Mutating a nanobody against a Gemmatimonadaceae Rieske protein

The target is a Rieske (2Fe-2S) protein from Gemmatimonadaceae: MHRATRRADGTAKYPIPAVDGATIDADNEVILVRTGGKVMAFALSCPHQRAMLKIKGGDTAFLCPKHKSEYRIDGEYIRGRATRSMDRRAITKDGRELVVDVDSVIQSDEDAAGWAAASVSV

The starting nanobody, numbered sequentially rather than by an antibody scheme: QVQLVESGGGLVQPGGSLRLSCAASGSSIEGDIVGWYRQAPGEQRESVASMDAEGDIDYADSVKGRFTISRDNAKNTVALQMNSLKPEDTAVYYCHAIELGGYTFEDYWGQGTQVTVSS

Structure prediction before any mutation:
């Protein structure tokens, strides 16, 4: 079993990724990204119209296919119709596991500090 | 792998028109997001027009009403009709396609065609 099971409290647990890149947990609508010594969790849907985000081969960027909004691998908005960066989910480290609140949405234009802080060092 | 080749660029007077064409090969562009970007010297490449697989179109504000993107999936081509051209439209124009997978995408670029609007 390589995808996290959603817990009754609305969290999912993931192993810390061993290498940089992106992992999609479609059942919980989570994208887990390791880059730059940090791990972040994102909502799978684009902020603009909730279309499913796509990952460029090699795990280097994200794209919303509906209106071509583009995002960096760390979720930062680059260009397109979206008005904010990719929505982050709350994430904490519990021993050797990551705990993501799969119901949480942290929006960069509403809580810029919370958005920037929603990561764990690895 | 999609390969894209642009044509139709050239020198034109202000107020004139050009039609750019982009021939795709290697695979079909049906289902892709297609578009045109441009880059003037010293500037970043910017989106000019795009069309998704459902036919939804987005234009840069600076070209809206003057440029028209179209596609012909049977001929595997994308076109950009450029009317009422201005000196500010001078740039290298690139055809662009985004091939969508289930969770992934890949984008492909042509080599570009020069458009120069000058008296």
């Amino acid at each position: 079993m390589h995808r996290a099971t959603r817990r009754a409290d609305g969290t999912a647990k993931y192993p810390i990724p061993a290498v940089d890149g992106a992992t999609i947990d479609a059942d919980n609508e989570v994208i887990l990204v390791r880059t730059g010594g940090k791990v972040m969790a994102f909502a799978l849907s684009c902020p603009h119209q909730r279309a499913m985000l796509k990952i460029k081969g090699g795990d280097t960027a994200f794209l919303c296919p509906k209106h071509k909004s583009e995002y960096r691998i760390d979720g930062e908005y680059i260009r397109g119709r979206a008005t904010r960066s990719m929505d982050r989910r709350a994430i904490t480290k519990d021993g050797r596991e990551l705990v993501v609140d799969v119901d949480s949405v942290i929006q960069s234009d509403e809580d810029a500090a919370g958005w920037a802080a929603a990561s764990v060092s690895v | 792998q999609v390969q894209l080749v642009e044509s139709g660029g050239g020198l034109v007077q202000p107020g004139g028109s050009l039609r750019l064409s982009c021939a795709a090969s290697g695979s079909s562009i049906e289902g892709d997001i297609v578009g045109w970007y441009r880059q003037a010297p010293g500037e970043q490449r910017e989106s000019v027009a795009s069309m998704d697989a459902e036919g939804d179109i987005d234009y840069a504000d600076s070209v809206k009403g003057r440029f028209t993107i179209s596609r012909d999936n049977a001929k595997n081509t994308v076109a950009l009709q450029m009317n009422s051209l201005k000196p500010e439209d001078t740039a290298v124009y690139y055809c662009h396609a985004i091939e969508l997978g289930g969770y992934t995408f890949e984008d492909y670029w042509g080599q570009g065609t020069q458009v120069t609007v000058s008296s």

All structures and outcomes here were predicted by computer, and none was confirmed by experiment.

Candidate 1. F105L's position and D107E's both lay in CDR3, giving the pair F105→L + D107→E. F105 rested against target residues K54, I55, K56, F62 and L63, with backbone hydrogen bonds to I55 and G57; D107 formed a salt bridge with target K56. What the pair produced was tighter predicted binding, and it became the running best. Leucine gave up the I55 and F62 packing but kept both backbone bonds, while glutamate kept the bridge despite approaching target E70. Binder S50 replaced Y37 as hydrogen-bond partner to target K68. The gain may have come from a better overall seating.

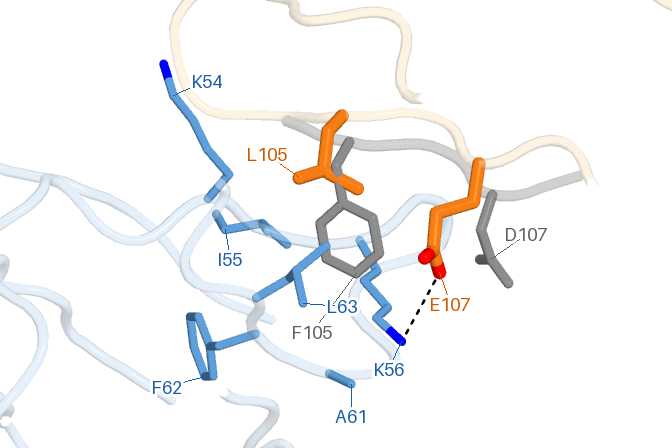
F105→L + D107→E beside target K54, K56, F62 and L63, with old side chains gray, new ones orange and target residues blue. Each close-up shows one of several predicted models, with close polar atoms joined by dashes; only those that persist from model to model count as bonds in the text.

Candidate 2. I33→V + G102→S + Y103→I spanned CDR1 and CDR3. On the target, I33 touched P65, G102's backbone bonded to K54, and Y103 lay against I24 and A26 while pairing backbones with I55. The variant would presumably bind on par with the running best, which stayed. Valine only grazed P65, isoleucine lost A26, and binder L105 lost its G57 bond. Positions 102 and 103 kept their backbone bonds, which perhaps mattered more than their side chains.

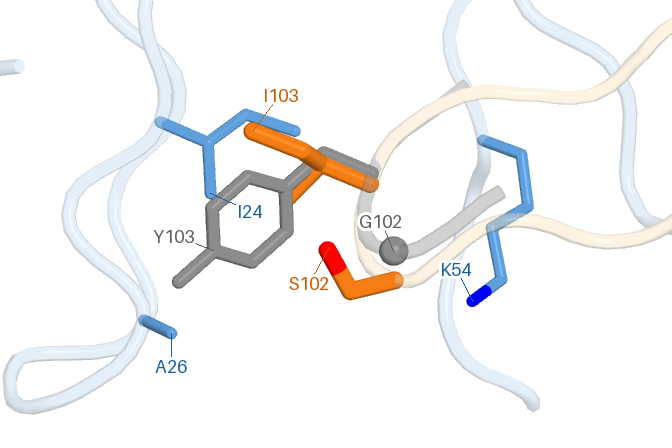
Y103→I and G102→S with target I24, A26 and K54.

Candidate 3. S50→V + I98→Q changed two neighbors of target K68: S50 in CDR2 hydrogen-bonded to it, and I98 in CDR3 leaned on it. This pair on the target: probable severe impairment. No reliable placement emerged. Losing the hydroxyl or the nonpolar contact beside the lysine could have been responsible.

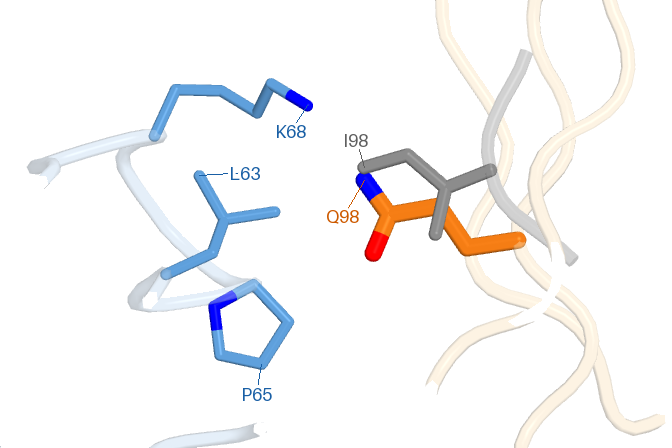
I98→Q with target L63, P65 and K68.

Candidate 4. S50→M + L100→I altered the serine bonded to target K68 and a CDR3 leucine lying against target K54. In a word, the prediction was worse, and by a wide margin. The complex could not be modelled with confidence. Methionine is larger than serine and has no hydroxyl, while isoleucine branches nearer the backbone than leucine; either might have spoiled the fit.

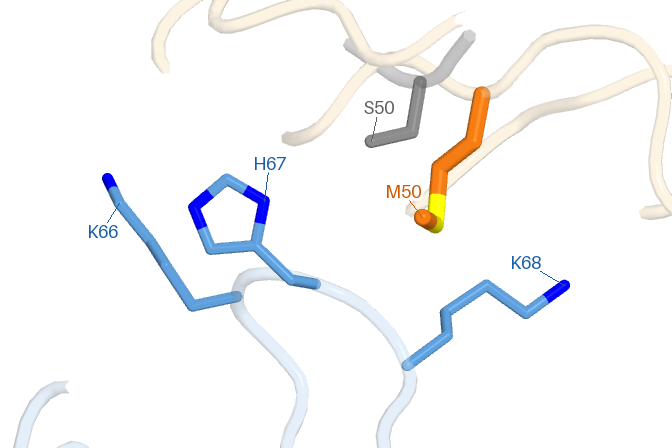
S50→M with target K66, H67 and K68.

Candidate 5. L105→I came alone, at the residue that touched target K54, K56 and L63 and bonded to the I55 and G57 backbone. In terms of predicted binding, it was a long step backward from the running best. Isoleucine kept the packing partners but lost the G57 bond, and binder S50 lost its bond to target K68. Since the two side chains are isomers, shape was the likely cause: branching beside the backbone may have shifted CDR3 along the target strand.

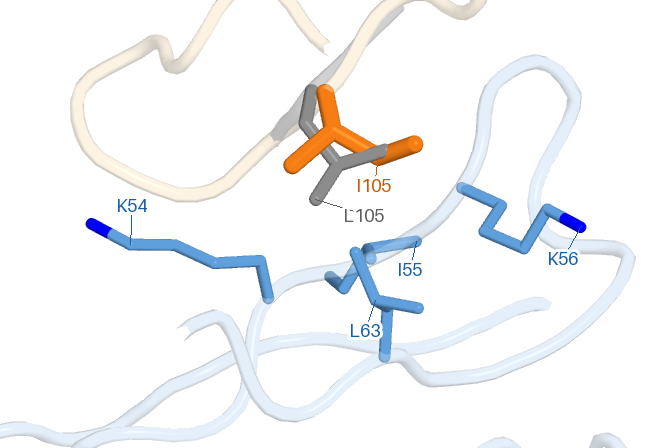
L105→I with target K54, I55, K56 and L63.

Candidate 6. I98→V + G102→N + Y103→F fell within CDR3. I98 touched target K68, G102 bonded to K54, and Y103 met I24, A26 and the I55 backbone. Predicted affinity class: badly compromised. Asparagine and phenylalanine preserved their positions' contacts, with phenylalanine adding target M52, but the shorter valine had no steady partner and binder Y37 also left K68. Thinner packing around that lysine was one possible cause.

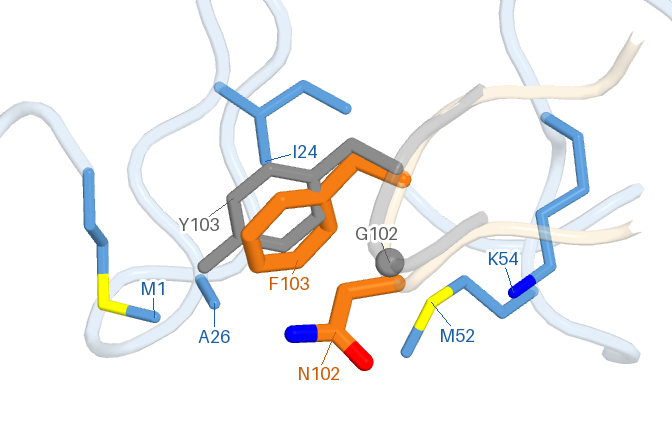
Y103→F and G102→N with target I24, A26, M52 and K54.

Candidate 7. G101→S replaced a CDR3 glycine whose backbone hydrogen-bonded to target K54. What it produced was tighter modelled binding, so it was carried into the running best. Serine made no lasting contact with the target, and the contacts did not explain the gain. Being less flexible than glycine, it may have steadied the loop.

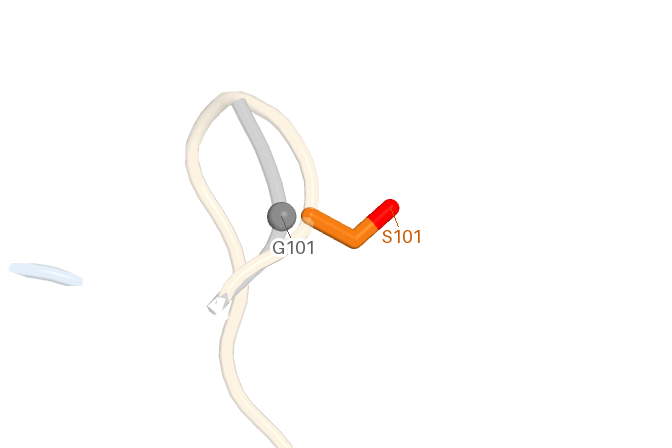
G101→S, with no target residue near enough to draw.

Candidate 8. S50→M + D58→Y + I98→L changed both target K68 neighbors and the CDR2 aspartate that formed a salt bridge with target R81. The variant would presumably bind far more weakly than the running best. It found no dependable pose. Removing a hydroxyl and a negative charge together probably suited this basic patch poorly, though the mutations could not be separated.

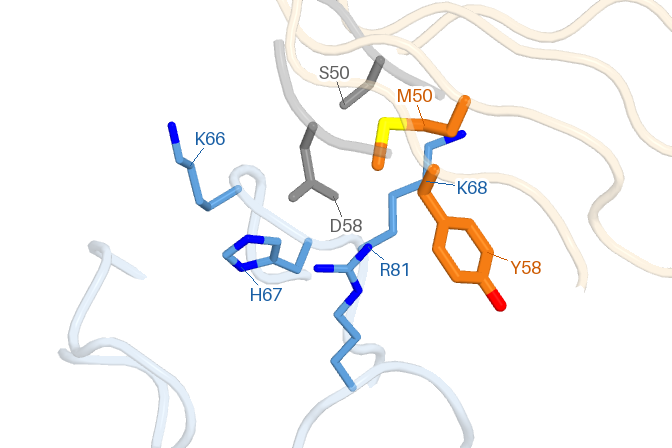
S50→M and D58→Y with target K66, H67, K68 and R81.

Candidate 9. L100→Y put an aromatic ring where leucine had rested on target K54. This mutation on the target: probable heavy impairment. Tyrosine kept K54 and reached P65 too, and binder D58 gained a hydrogen bond to target H67. These added contacts did not account for the loss; possibly the site favored leucine's particular shape.

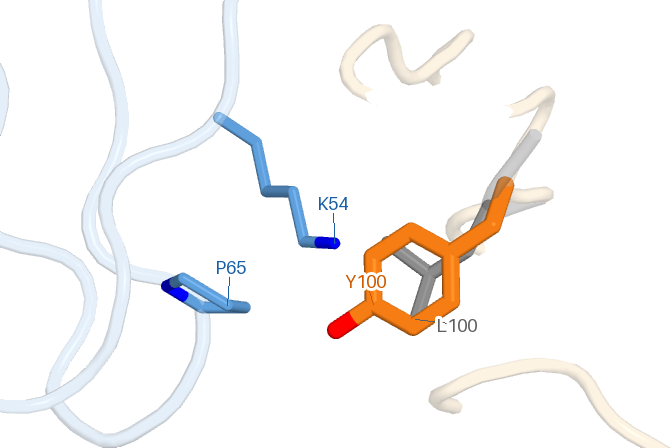
L100→Y with target K54 and P65.

Candidate 10. S50→T + Y59→L + I98→L again changed the two residues at target K68, along with a CDR2 tyrosine whose backbone bonded to target R81. Summed up briefly, the forecast was much worse. Threonine touched K68 without bonding to it, L59 scarcely reached R81, and L98 added target L63. Framework residues Y37 and S47 also came away from K68. Even a retained hydroxyl apparently did not guarantee the geometry for a hydrogen bond.

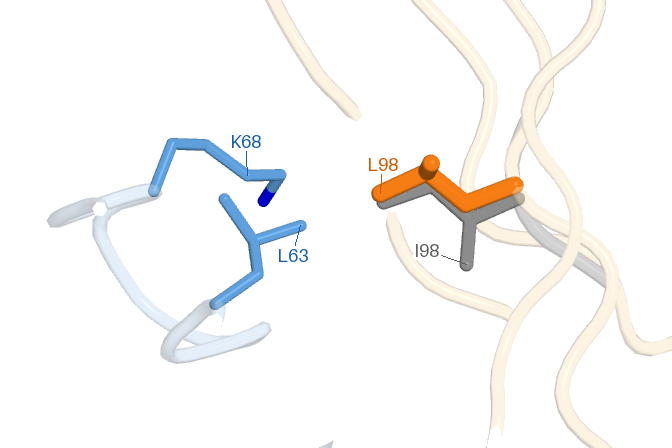
I98→L with target L63 and K68.

Candidate 11. Y59→L + G102→V + L105→I involved three residues with backbone bonds to the target: to R81, to K54, and to I55 and G57, respectively. For predicted binding, this was a large retreat from the running best. The first two bonds survived, but isoleucine lost G57 and its packing on L63. L105→I had been very costly alone, which made it the likeliest cause.

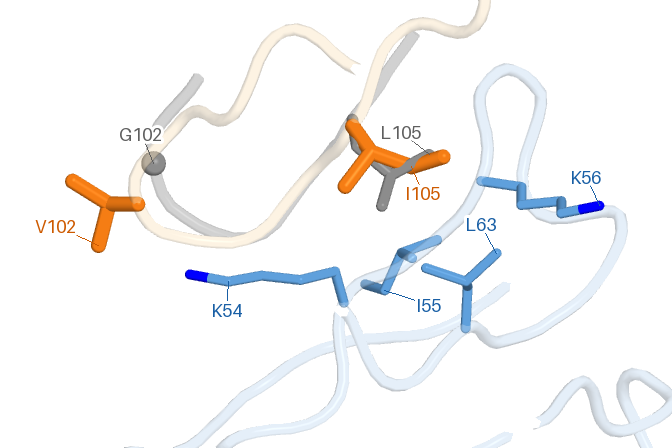
L105→I and G102→V with target K54, I55, K56 and L63.

Candidate 12. S50→A + Y103→S shrank two side chains. S50 bonded to target K68, while Y103 covered target I24, A26 and M52 and paired with the I55 backbone. Expected affinity class: compromised. Alanine hardly met K68, and serine kept only I24 and the backbone bond. Either the missing hydrogen bond or the reduced packing could have explained the decline.

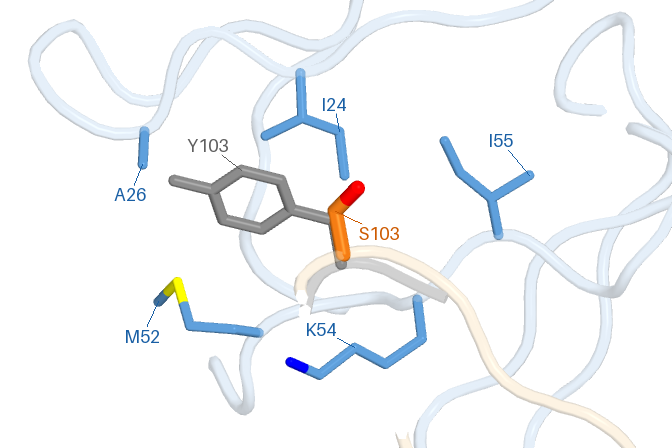
Y103→S with target I24, A26, M52, K54 and I55.

Candidate 13. G31→F + Y103→D + E106→D combined a CDR1 position that had no steady target contact, the tyrosine over target I24, A26 and M52, and a CDR3 glutamate that brushed target G57. What the trio produced was tighter predicted binding, making it the running best. F31 made no steady contact, D106 still brushed G57, and D103 kept just I24 and the I55 backbone bond. Binder I98 left target K68. The contacts did not explain the gain, although extra negative charge may have suited the lysine-rich strand. The ring at 103 seemed dispensable, which pointed suspicion toward S50→A in the previous candidate.

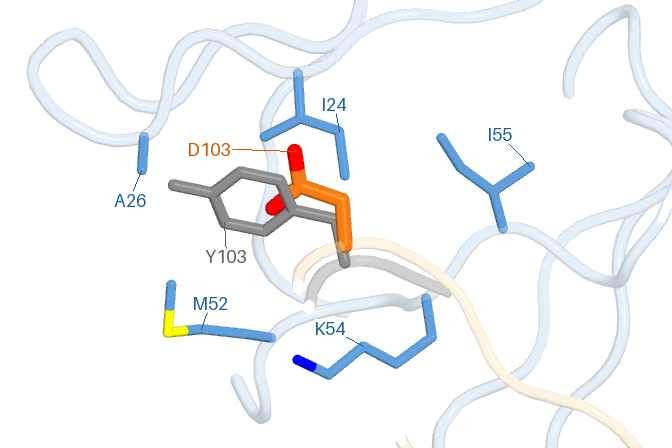
Y103→D with target I24, A26, M52, K54 and I55.

Candidate 14. L100→W + D103→T + L105→T changed three CDR3 residues along the target strand. L100 touched target K54, D103 met I24 and I55, and L105 spanned K54 to G57 and touched L63. The variant would presumably bind much more weakly than the running best. No trustworthy arrangement was found. A ring at 100 and early branching at 105 had each been costly alone, so both plausibly contributed.

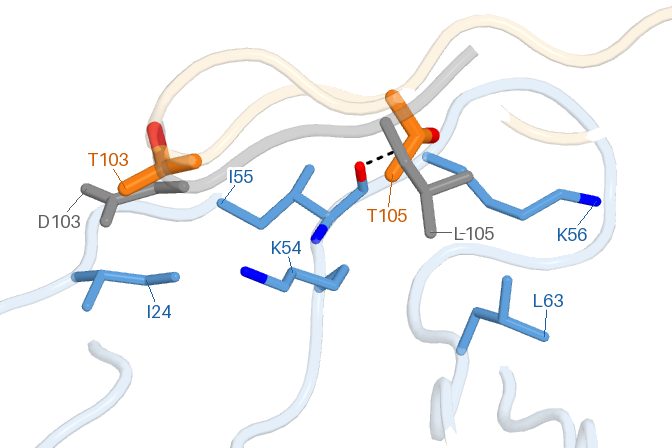
L105→T and D103→T with target I24, K54, I55, K56 and L63.

Candidate 15. L105→Y + D106→T replaced the leucine on target K54, K56 and L63 and the aspartate at the edge of target G57. The pair on the target: probable major impairment. Tyrosine held both backbone bonds and regained the I55 and F62 packing of the original phenylalanine, while threonine had no steady contact. Broader packing evidently was not enough; the ring's bulk or the lost negative charge may have outweighed it.

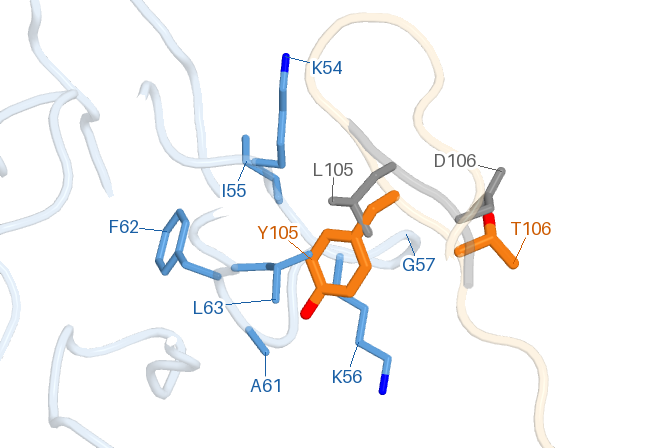
L105→Y and D106→T with target K54, K56, G57, F62 and L63.

Candidate 16. E107→W replaced the glutamate that formed a salt bridge with target K56 while sitting near the like charge of target E70. In a word, the prediction was worse, and greatly so. Tryptophan lay against K56, L63 and E70, but the bridge was gone and binder L105 lost its G57 bond. The charge pair was apparently worth more than added packing and relief from repulsion.

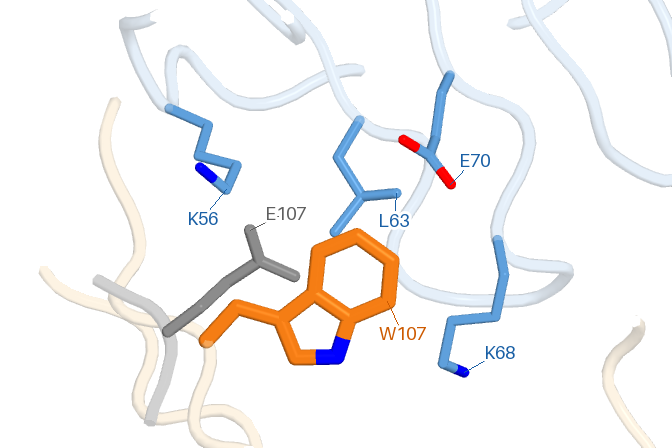
E107→W with target K56, L63, K68 and E70.

Candidate 17. D58→W + H96→G + L100→W changed the aspartate paired with target R81, a histidine that skimmed target K68, and the leucine on target K54. In modelled binding, it fell far behind the running best. The nanobody took a different pose: W58 met target R72 and I78, W100 met L63, P65 and K68 and bonded to the C64 and P65 backbone, and G96 had no steady partner. Two large rings and a lost salt bridge may have made the earlier seating untenable.

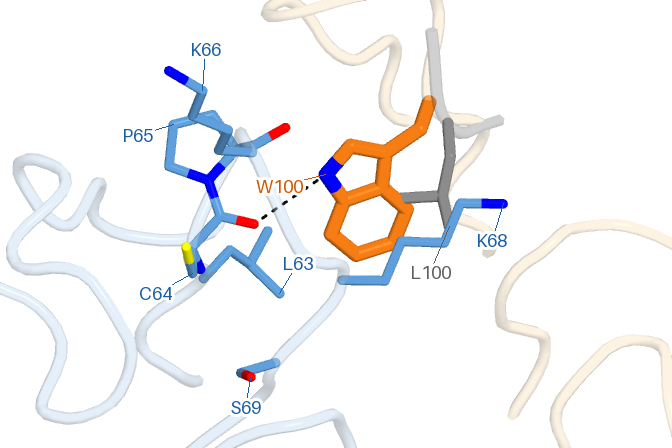
L100→W with target L63, C64, P65 and K68, the old binder laid onto the new pose.

Candidate 18. D58→F + L100→S + D106→S altered the residues meeting target R81, K54 and, faintly, G57. Predicted affinity class: severely compromised. The binder's position remained uncertain. Removing two negative charges and a nonpolar contact probably left it less suited to this basic surface.

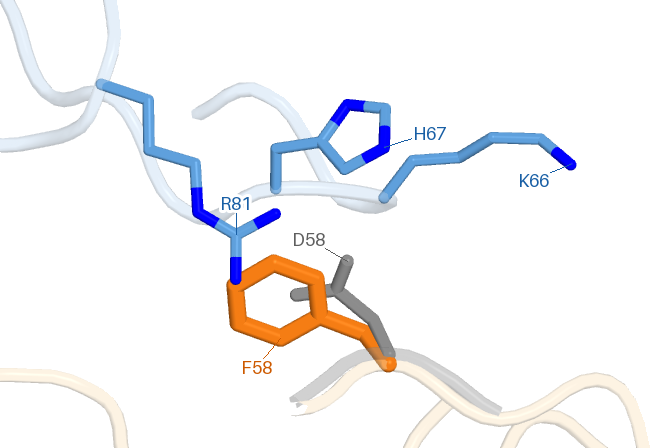
D58→F with target K66, H67 and R81, the variant laid onto the earlier design's pose.

The overall best was candidate 13, carrying G31→F + G101→S + Y103→D + F105→L + E106→D + D107→E. It had a confidently modelled interface and was predicted to bind far better than the start.

Its sequence: QVQLVESGGGLVQPGGSLRLSCAASGSSIEFDIVGWYRQAPGEQRESVASMDAEGDIDYADSVKGRFTISRDNAKNTVALQMNSLKPEDTAVYYCHAIELSGDTLDEYWGQGTQVTVSS

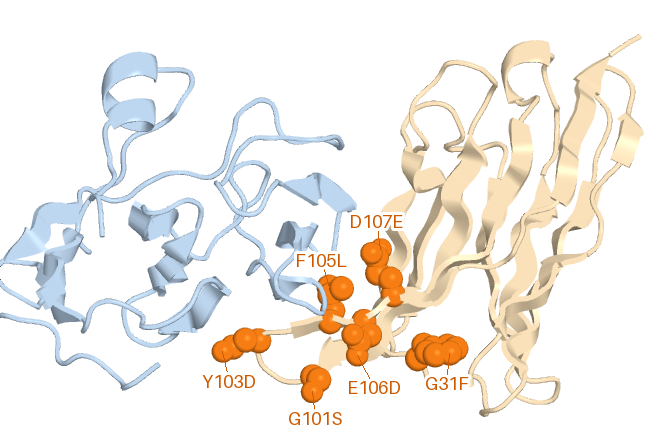
The final complex, with the target pale blue, the binder pale orange and side chains that differ from the start as orange spheres.

The predictions favored a CDR3 laid along the target's K54–G57 stretch, with backbone bonds from binder positions 102, 103 and 105. They preferred leucine at 105 and at 100, where even a lone swap to isoleucine or tyrosine, respectively, was very costly. Position 103 did not need a ring, and serine at 101 beat glycine for reasons the contacts did not reveal.

The target's positive charges were best met by glutamate at binder position 107 for K56, aspartate at 58 for R81, and a small hydrogen-bonding serine at 50 for K68, with Y37 and S47 packed alongside. Every candidate that changed 50, 58 or 98 fared worse, though always with other mutations present. Above all, the predictions argued against trading charge pairs or hydrogen bonds for bulky aromatic side chains, even when those touched more of the target.